Target, a PD(D/E)XK endonuclease domain-containing protein from Candidatus Nitrosopelagicus sp. (possibly a single domain of it): MSEKENSKQITGNAGLFYASYQLAKRGWNVLPTSRNSKGPDLFIYSQDGKKMYKIQVKALSKHNHINPGKMDSWLMNDIIIICTNVYSNPEIYIGKPKQFTVNKHGWIQKDSYTKFKDNWKIIK

Starting binder, a nanobody (VHH): QVQLQESGGGLVQAGGSLRLSCVASGRTISDDTSVWFRQAPGKERKFVAAIYETSTNYAESVKGRFTISRDNAKNTVHLQMNSLKPEDTAVYYCHSLDPKTSDQYWGKGTQVTVSS

Folding the sequences together gives this model.
Amino acid sequence: MSEKENSKQITGNAGLFYASYQLAKRGWNVLPTSRNSKGPDLFIYSQDGKKMYKIQVKALSKHNHINPGKMDSWLMNDIIIICTNVYSNPEIYIGKPKQFTVNKHGWIQKDSYTKFKDNWKIIK
Amino acid sequence: QVQLQESGGGLVQAGGSLRLSCVASGRTISDDTSVWFRQAPGKERKFVAAIYETSTNYAESVKGRFTISRDNAKNTVHLQMNSLKPEDTAVYYCHSLDPKTSDQYWGKGTQVTVSS
């Protein structure tokens, strides 16, 4: 199946599952949500319950700009994970919601988040 | 005042069953993430099971034996514990998280003791 033939929902699910796998192998308990546009896609818990993160996952078939959607929903999260190239060799970019620069048109430009590649150190 | 109150703990022989309940007052927890943790004597607290809406997750050590569920009409979260083992002996804590505010609530715990 080509990347152009996949629906938005399939792309979103691919990224969500890839991010969940990456979190689980790093020792996090992962609780996916059936969230619509208002809340996190994942809750993660450390084994001792001392750390919890609310995570939104943005999935893309290619490395492109990101639409954060509604800002109150975006800002409710502790962590944003961007997962690009979900149908080939996925790449992960990790930041806090306020670390992303949203331009006047409401987009996060593709070159502005490259510095967050594999930034797993903020999920501890 | 928000309170979580666990009940249903006690002494049971290995292989037996217990059903824990966590009743919330002061807020409706139907939209919260609810989690059970346990702490054995001299050990760190450990994750057991979580529920949010219909999504669940379990520690590997309890999969197939424990079931988390929620009764929203009674504002209660349950942990059904079957095929209990002595290593399940611990104080079990109910935890609830408000996803909008990140406020966390903890119960005082209920003791579960599994004799061999």

The site centered on the target's strand residues N29, L31, P32, F43, Y45, M52 and K54, bordered by loops containing T33 to G39 and S46 to K50. Residues are numbered sequentially along each chain, without an antibody numbering scheme. All structures and binding outcomes described here came from computation, and none from experiment.

In the starting model, the binder's T33 and V35 in CDR1 rested on target Y45, while its framework residues F37, R45 and F47 met the target loop from Q47 to G49. CDR2 packed Y52 against target L31, T33 and F43, and formed hydrogen bonds through E53, S55 and N57. CDR3 covered target F43, M52 and K54. Each variant carried substitutions in the binder and was compared with the parent, the best design up to that point.

The CDR2 substitution N57Y reduced predicted binding. The asparagine had formed a hydrogen bond to the backbone of target V30, and with tyrosine in its place the complex could not be modelled reliably. A much longer side chain may have been unable to keep that bond in these surroundings, but there were no dependable contacts to confirm this. The starting design remained the parent.

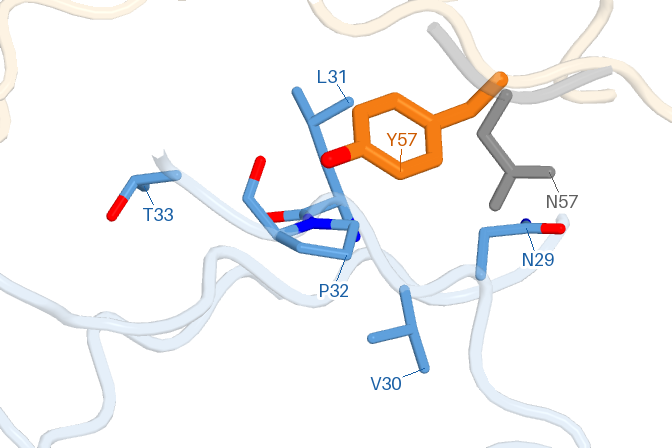
N57Y, laid onto the earlier design's pose near target N29 to T33, with the old side chain in gray, the new one in orange and the target's residues in blue. These views use one predicted model apiece and draw its polar contacts as dashes; the text counts only contacts that most of the models share.

With S55H/T56G, also in CDR2, predicted affinity decreased. The binder's S55 had been hydrogen-bonded to the backbone of target P32, whereas T56 only grazed target L31. The variant had no well-defined binding geometry. Histidine may have been too large to replace a short hydroxyl contact, or glycine may have loosened the loop, and the pair was set aside without the two effects being separated.

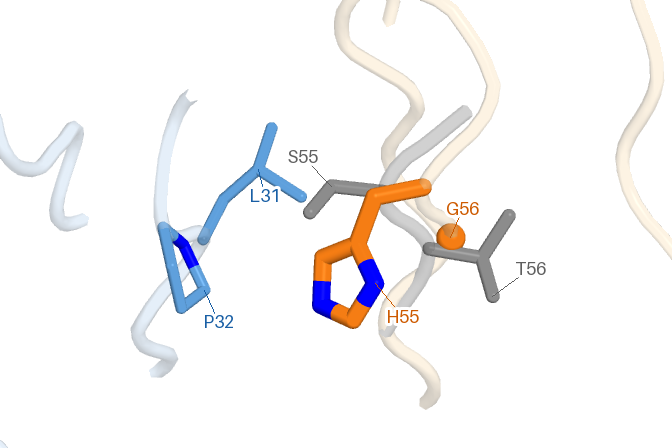
S55H/T56G beside target L31 and P32.

T33V, in CDR1, improved predicted binding. Threonine had packed against target Y45, and valine lay against both Y45 and F43. Elsewhere, the binder's H95 came to rest on Y45, while its L97 drew back from F43. Valine has nearly the shape of threonine, with a methyl group in place of the hydroxyl, so the gain probably came from presenting a wholly nonpolar surface to the aromatic rings without adding bulk. This variant became the parent.

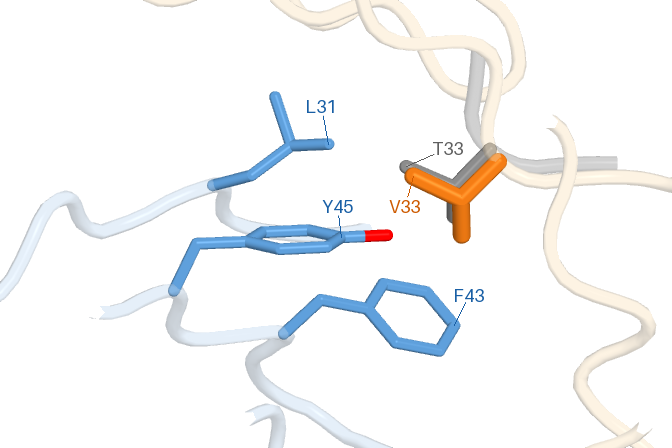
T33V with target L31, F43 and Y45.

Predicted affinity fell sharply with H95W in CDR3. The histidine had been lying against target Y45, and the tryptophan variant yielded no trustworthy arrangement of the two proteins. Because the binder's V33 and V35 also gathered around this tyrosine, there was probably too little room for a fused ring system. Histidine was retained.

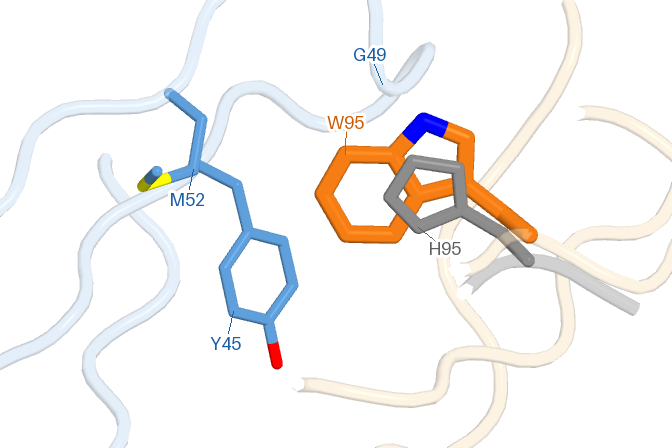
H95W near target Y45, G49 and M52.

The CDR2 pair Y52M/S55V was far inferior by the score and was discarded. In the parent, the binder's Y52 spanned target L31, T33 and F43, and S55 bonded to the backbone of target P32. No credible complex was obtained for the variant. Methionine lacks the broad, rigid face of tyrosine, and a valine side chain cannot form a hydrogen bond, so either change, or both, could have been responsible.

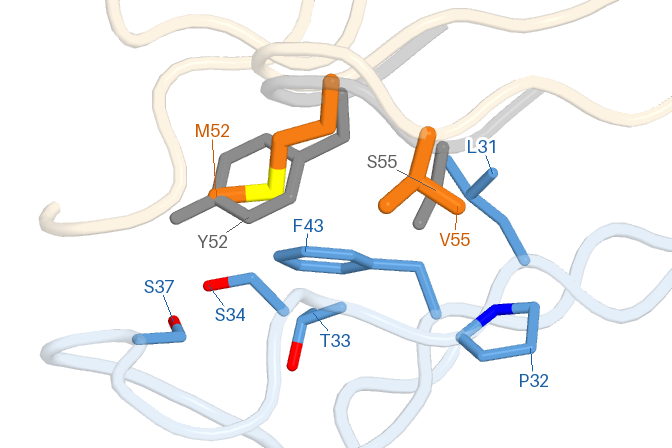
Y52M/S55V among target L31, P32, T33, S34, S37 and F43.

T56D/K100R left predicted binding essentially unchanged. Position 56 in CDR2 only brushed target L31, whether as threonine or aspartate, and position 100 in CDR3 was similarly marginal to target K54 as lysine or arginine. The binder's L97 regained its packing on target F43, without evident benefit. Both substituted positions appeared to be peripheral, where a new negative charge or a different basic group would have little to act on. The parent stayed the same.

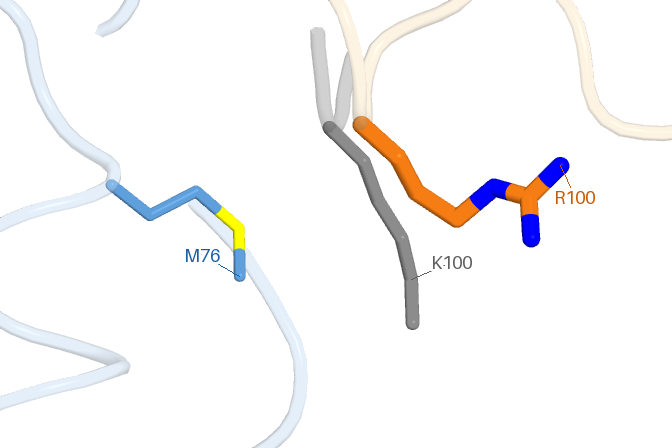
The K100R substitution near target M76.

T56Y likewise made no appreciable difference to predicted affinity. Despite its size, the tyrosine made only the glancing contact with target L31 that threonine had made. An aromatic ring generally helps when it can be buried against a partner, and this position seemed to offer no such opportunity. Threonine was kept.

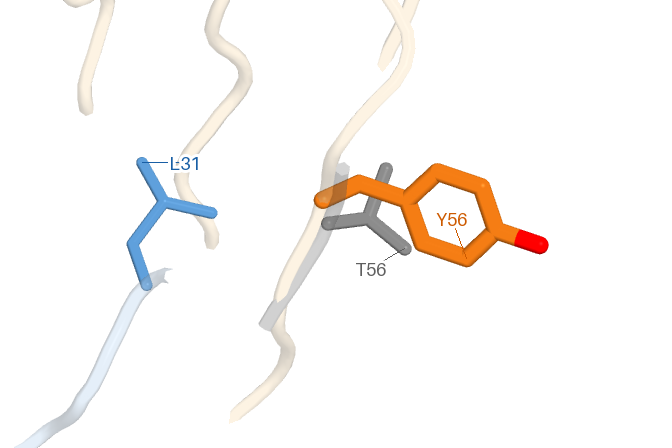
T56Y beside target L31.

For N57Q/L97F, predicted affinity increased. In CDR2, glutamine preserved the hydrogen bond to the backbone of target V30, though it gave up the packing that asparagine had made on that residue. In CDR3, leucine had only skimmed target F43 and Y45, whereas phenylalanine packed against F43, M52 and K54. An aromatic ring, a methionine and the aliphatic stem of a lysine can together form a good seat for a phenyl group.

The surrounding contacts shifted as well. The binder's F47 gained packing on target Y45 and its W106 on target G49, while its V33 and V35 lost Y45 and its Y52 lost L31. The fuller contact at position 97 was a plausible source of the improvement, but neither substitution was tested alone. Both were carried forward in the new parent, together with T33V.

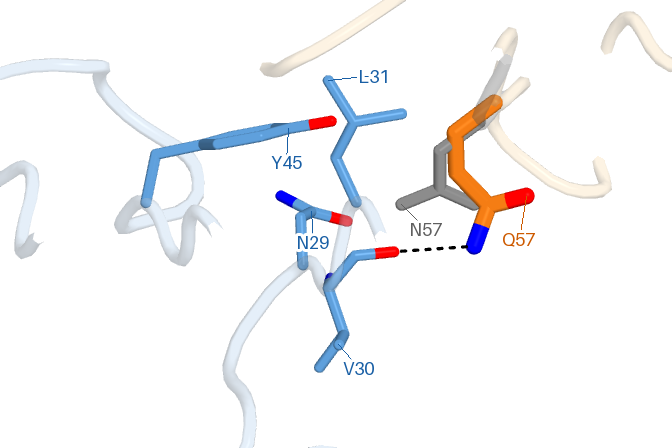
The N57Q substitution with target N29, V30, L31 and Y45.

A50R/T56Q, in CDR2, greatly reduced predicted binding. The binder's small A50 had packed on target Y45, T56 had remained at the fringe of target L31, and the variant could not be placed on the target with any certainty. Since position 56 had tolerated both aspartate and tyrosine, suspicion fell mainly on the arginine, which would force a long, charged side chain into space occupied by a methyl group. That attribution remained an inference, and neither change was adopted.

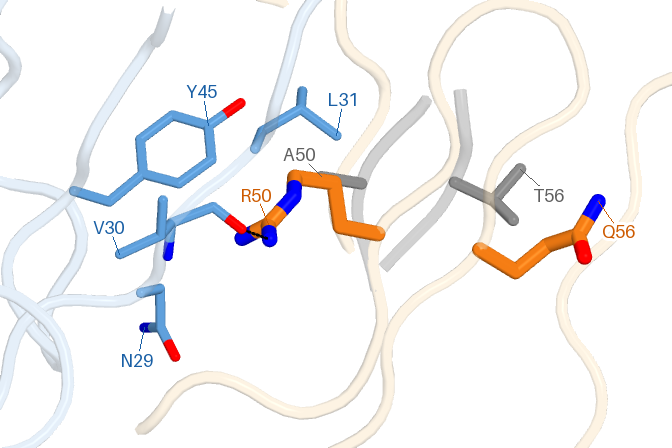
A50R/T56Q near target N29, V30, L31 and Y45.

Q57Y produced a large increase in predicted affinity. Glutamine had bonded to the backbone of target V30, while tyrosine packed on L31 and P32 and bonded to the backbone of P32. The ring thus covered a leucine and a proline, with its hydroxyl presumably supplying the polar link. The binder's V33, V35 and F37 also gained packing on target Y45, although its F47 left that residue and its S55 lost the bond to P32. This variant became the parent.

The same tyrosine had been unfavorable in the starting design, which differed from this background only by lacking T33V and L97F. One or both of those changes may have seated the binder so that the ring could fit, although the contacts did not reveal how. A substitution rejected in one background can therefore merit another test after the interface has changed.

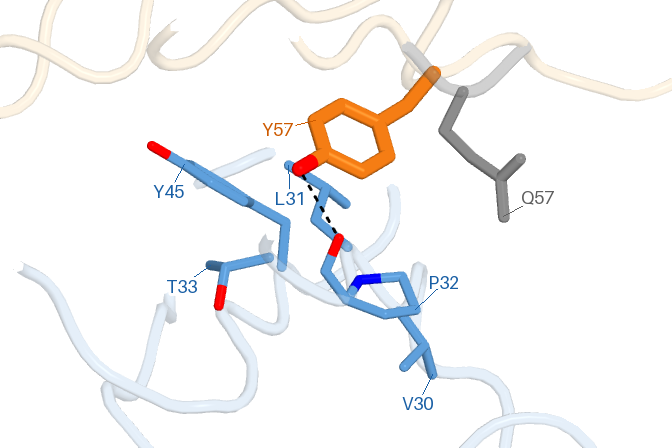
Q57Y with target V30, L31, P32, T33 and Y45.

Y57W was inferior by the score. Tryptophan still packed on target L31 and P32 and still formed a hydrogen bond to the P32 backbone, so the contacts did not explain the decline. The larger indole, with its donor group in a different place, may have made the same interactions with poorer geometry. Tyrosine was retained.

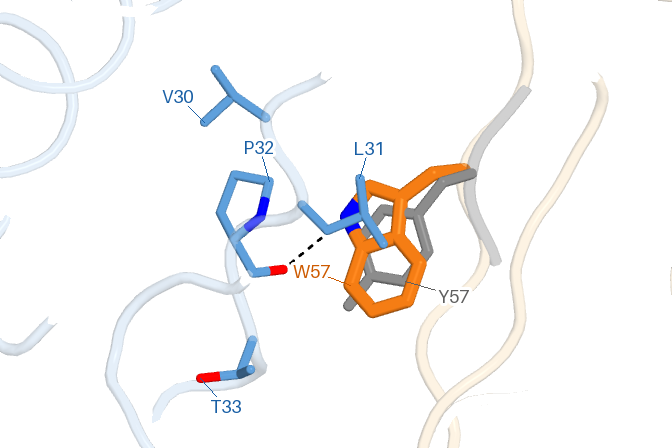
Y57W against target V30, L31, P32 and T33.

Predicted binding was also reduced by E53W/Y57L in CDR2. In this parent, the binder's E53 packed on target S37 and formed hydrogen bonds to that serine and to the backbone of K38, whereas tryptophan found no lasting contact. Leucine at position 57 lay on target N29 and V30 instead of L31 and P32, and the bond to P32 was lost.

The binder's S55 recovered its own bond to P32, and its F47 traded packing on target L31 for Q47. Its R45 stopped packing on target D48, and its H95 lost a hydrogen bond to target Y45. Both substitutions had removed polar attachments, so the decline could not be assigned to either one, and the parent was kept.

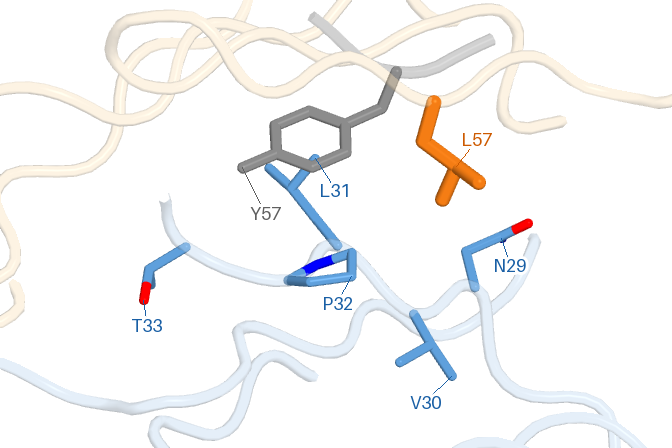
The Y57L substitution near target N29 to T33.

The CDR3 variant K100L/Q104L showed decreased predicted affinity. The binder's K100 had been only just in reach of target M76, and its Q104 had packed on target M52. Neither leucine maintained a contact with the target. Nearby methionines might seem to invite nonpolar partners, but the shorter, branched side chains apparently failed to reach them. The pair was not carried forward.

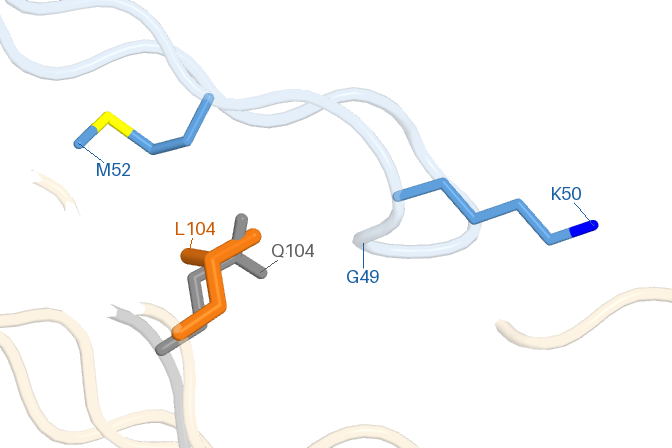
The Q104L substitution near target G49, K50 and M52.

A steep drop in predicted binding followed V33Y/Q104F, which altered CDR1 and CDR3. The binder's V33 had fitted against target F43 and Y45, and its Q104 against target M52. With aromatic rings at both positions, no reliable complex emerged. Tyrosine may have overfilled a space suited to valine, although the phenylalanine could also have contributed. Both parental residues were retained.

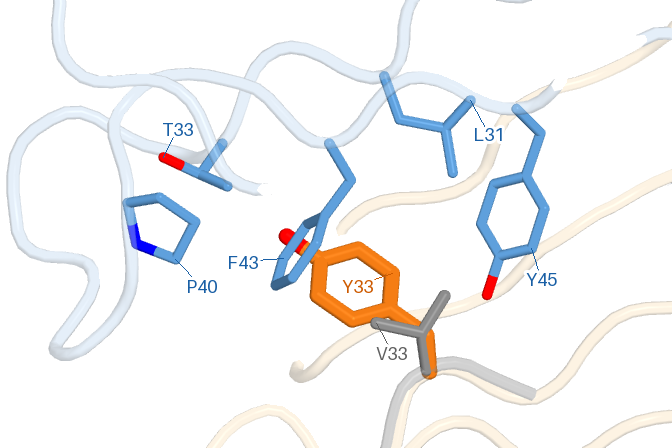
The V33Y substitution, laid onto the earlier design's pose among target L31, T33, P40, F43 and Y45.

Y57F, which removed only a hydroxyl group, caused a large decrease in predicted affinity. Phenylalanine packed on target N29, V30 and L31, having lost both the packing on P32 and the hydrogen bond to its backbone. This suggested that the hydroxyl held the ring in place, consistent with tryptophan, also a donor, staying on P32 while leucine did not. The contacts did not explain why the penalty exceeded that of E53W/Y57L. The parent was unchanged.

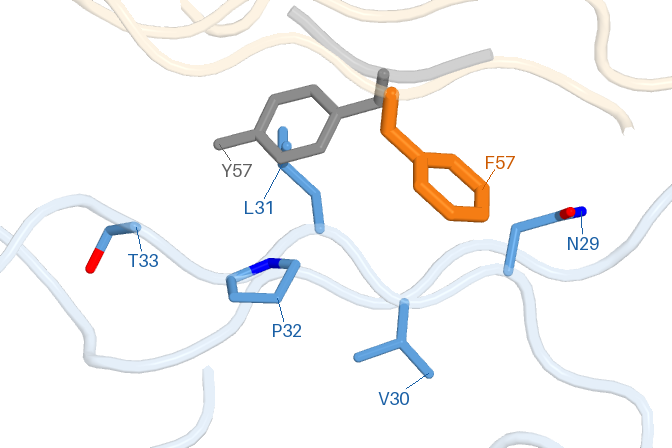
Y57F beside target N29 to T33.

F97D, in CDR3, was far inferior by the score and was rejected. The phenylalanine had been seated on target F43, M52 and K54, and the aspartate variant gave no convincing model of the complex. Although a carboxylate might in principle pair with K54, it probably could not compensate for losing the ring and placing a charge against a largely nonpolar surface.

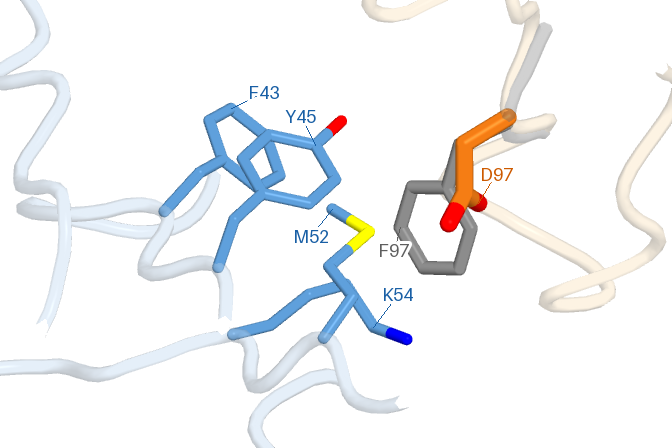
F97D with target F43, Y45, M52 and K54.

The best design overall was T33V/N57Y/L97F, which had a confidently modelled interface and much higher predicted affinity than the starting nanobody.

Final sequence: QVQLQESGGGLVQAGGSLRLSCVASGRTISDDVSVWFRQAPGKERKFVAAIYETSTYYAESVKGRFTISRDNAKNTVHLQMNSLKPEDTAVYYCHSFDPKTSDQYWGKGTQVTVSS

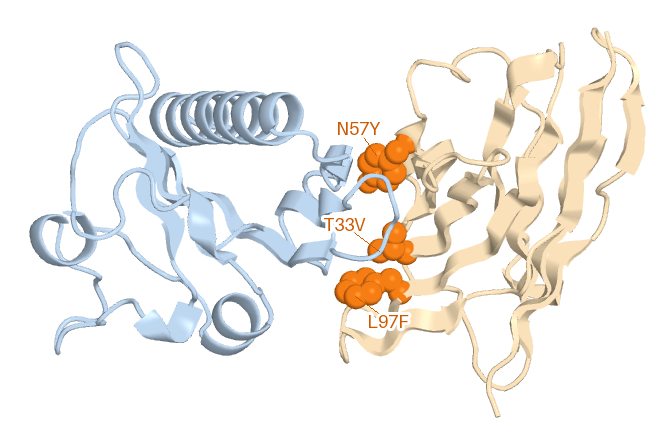
The whole final complex, with the target in pale blue, the binder in pale orange and the side chains that differ from the start as orange spheres.

Against this target, the predictions favored closely fitted nonpolar packing on F43, Y45 and M52, bordered by hydrogen bonds to exposed backbone. In the binder, that meant a compact valine at position 33, phenylalanine at 97 and, with those in place, tyrosine at 57 to cover target L31 and P32 while bonding to the P32 backbone. The best model also kept the binder's A50 and H95 near target Y45, its Y52 on target T33 and F43, its E53 at target S37 and K38, and its Q104 on target M52. Its framework residues F37, R45 and F47 held the target loop from Q47 to G49, and its P99 and S102 bonded to target K54, though none of these was varied.

The predictions disfavored tryptophan at binder position 95, aspartate at 97 and, above all among the replacements for Y57, loss of the hydroxyl alone. Evidence from paired substitutions also argued, less directly, against bulk at 33 and 50, against replacing Y52, E53 or S55, and against leucine or phenylalanine at 104. Position 56 tolerated very different side chains and offered no predicted gain.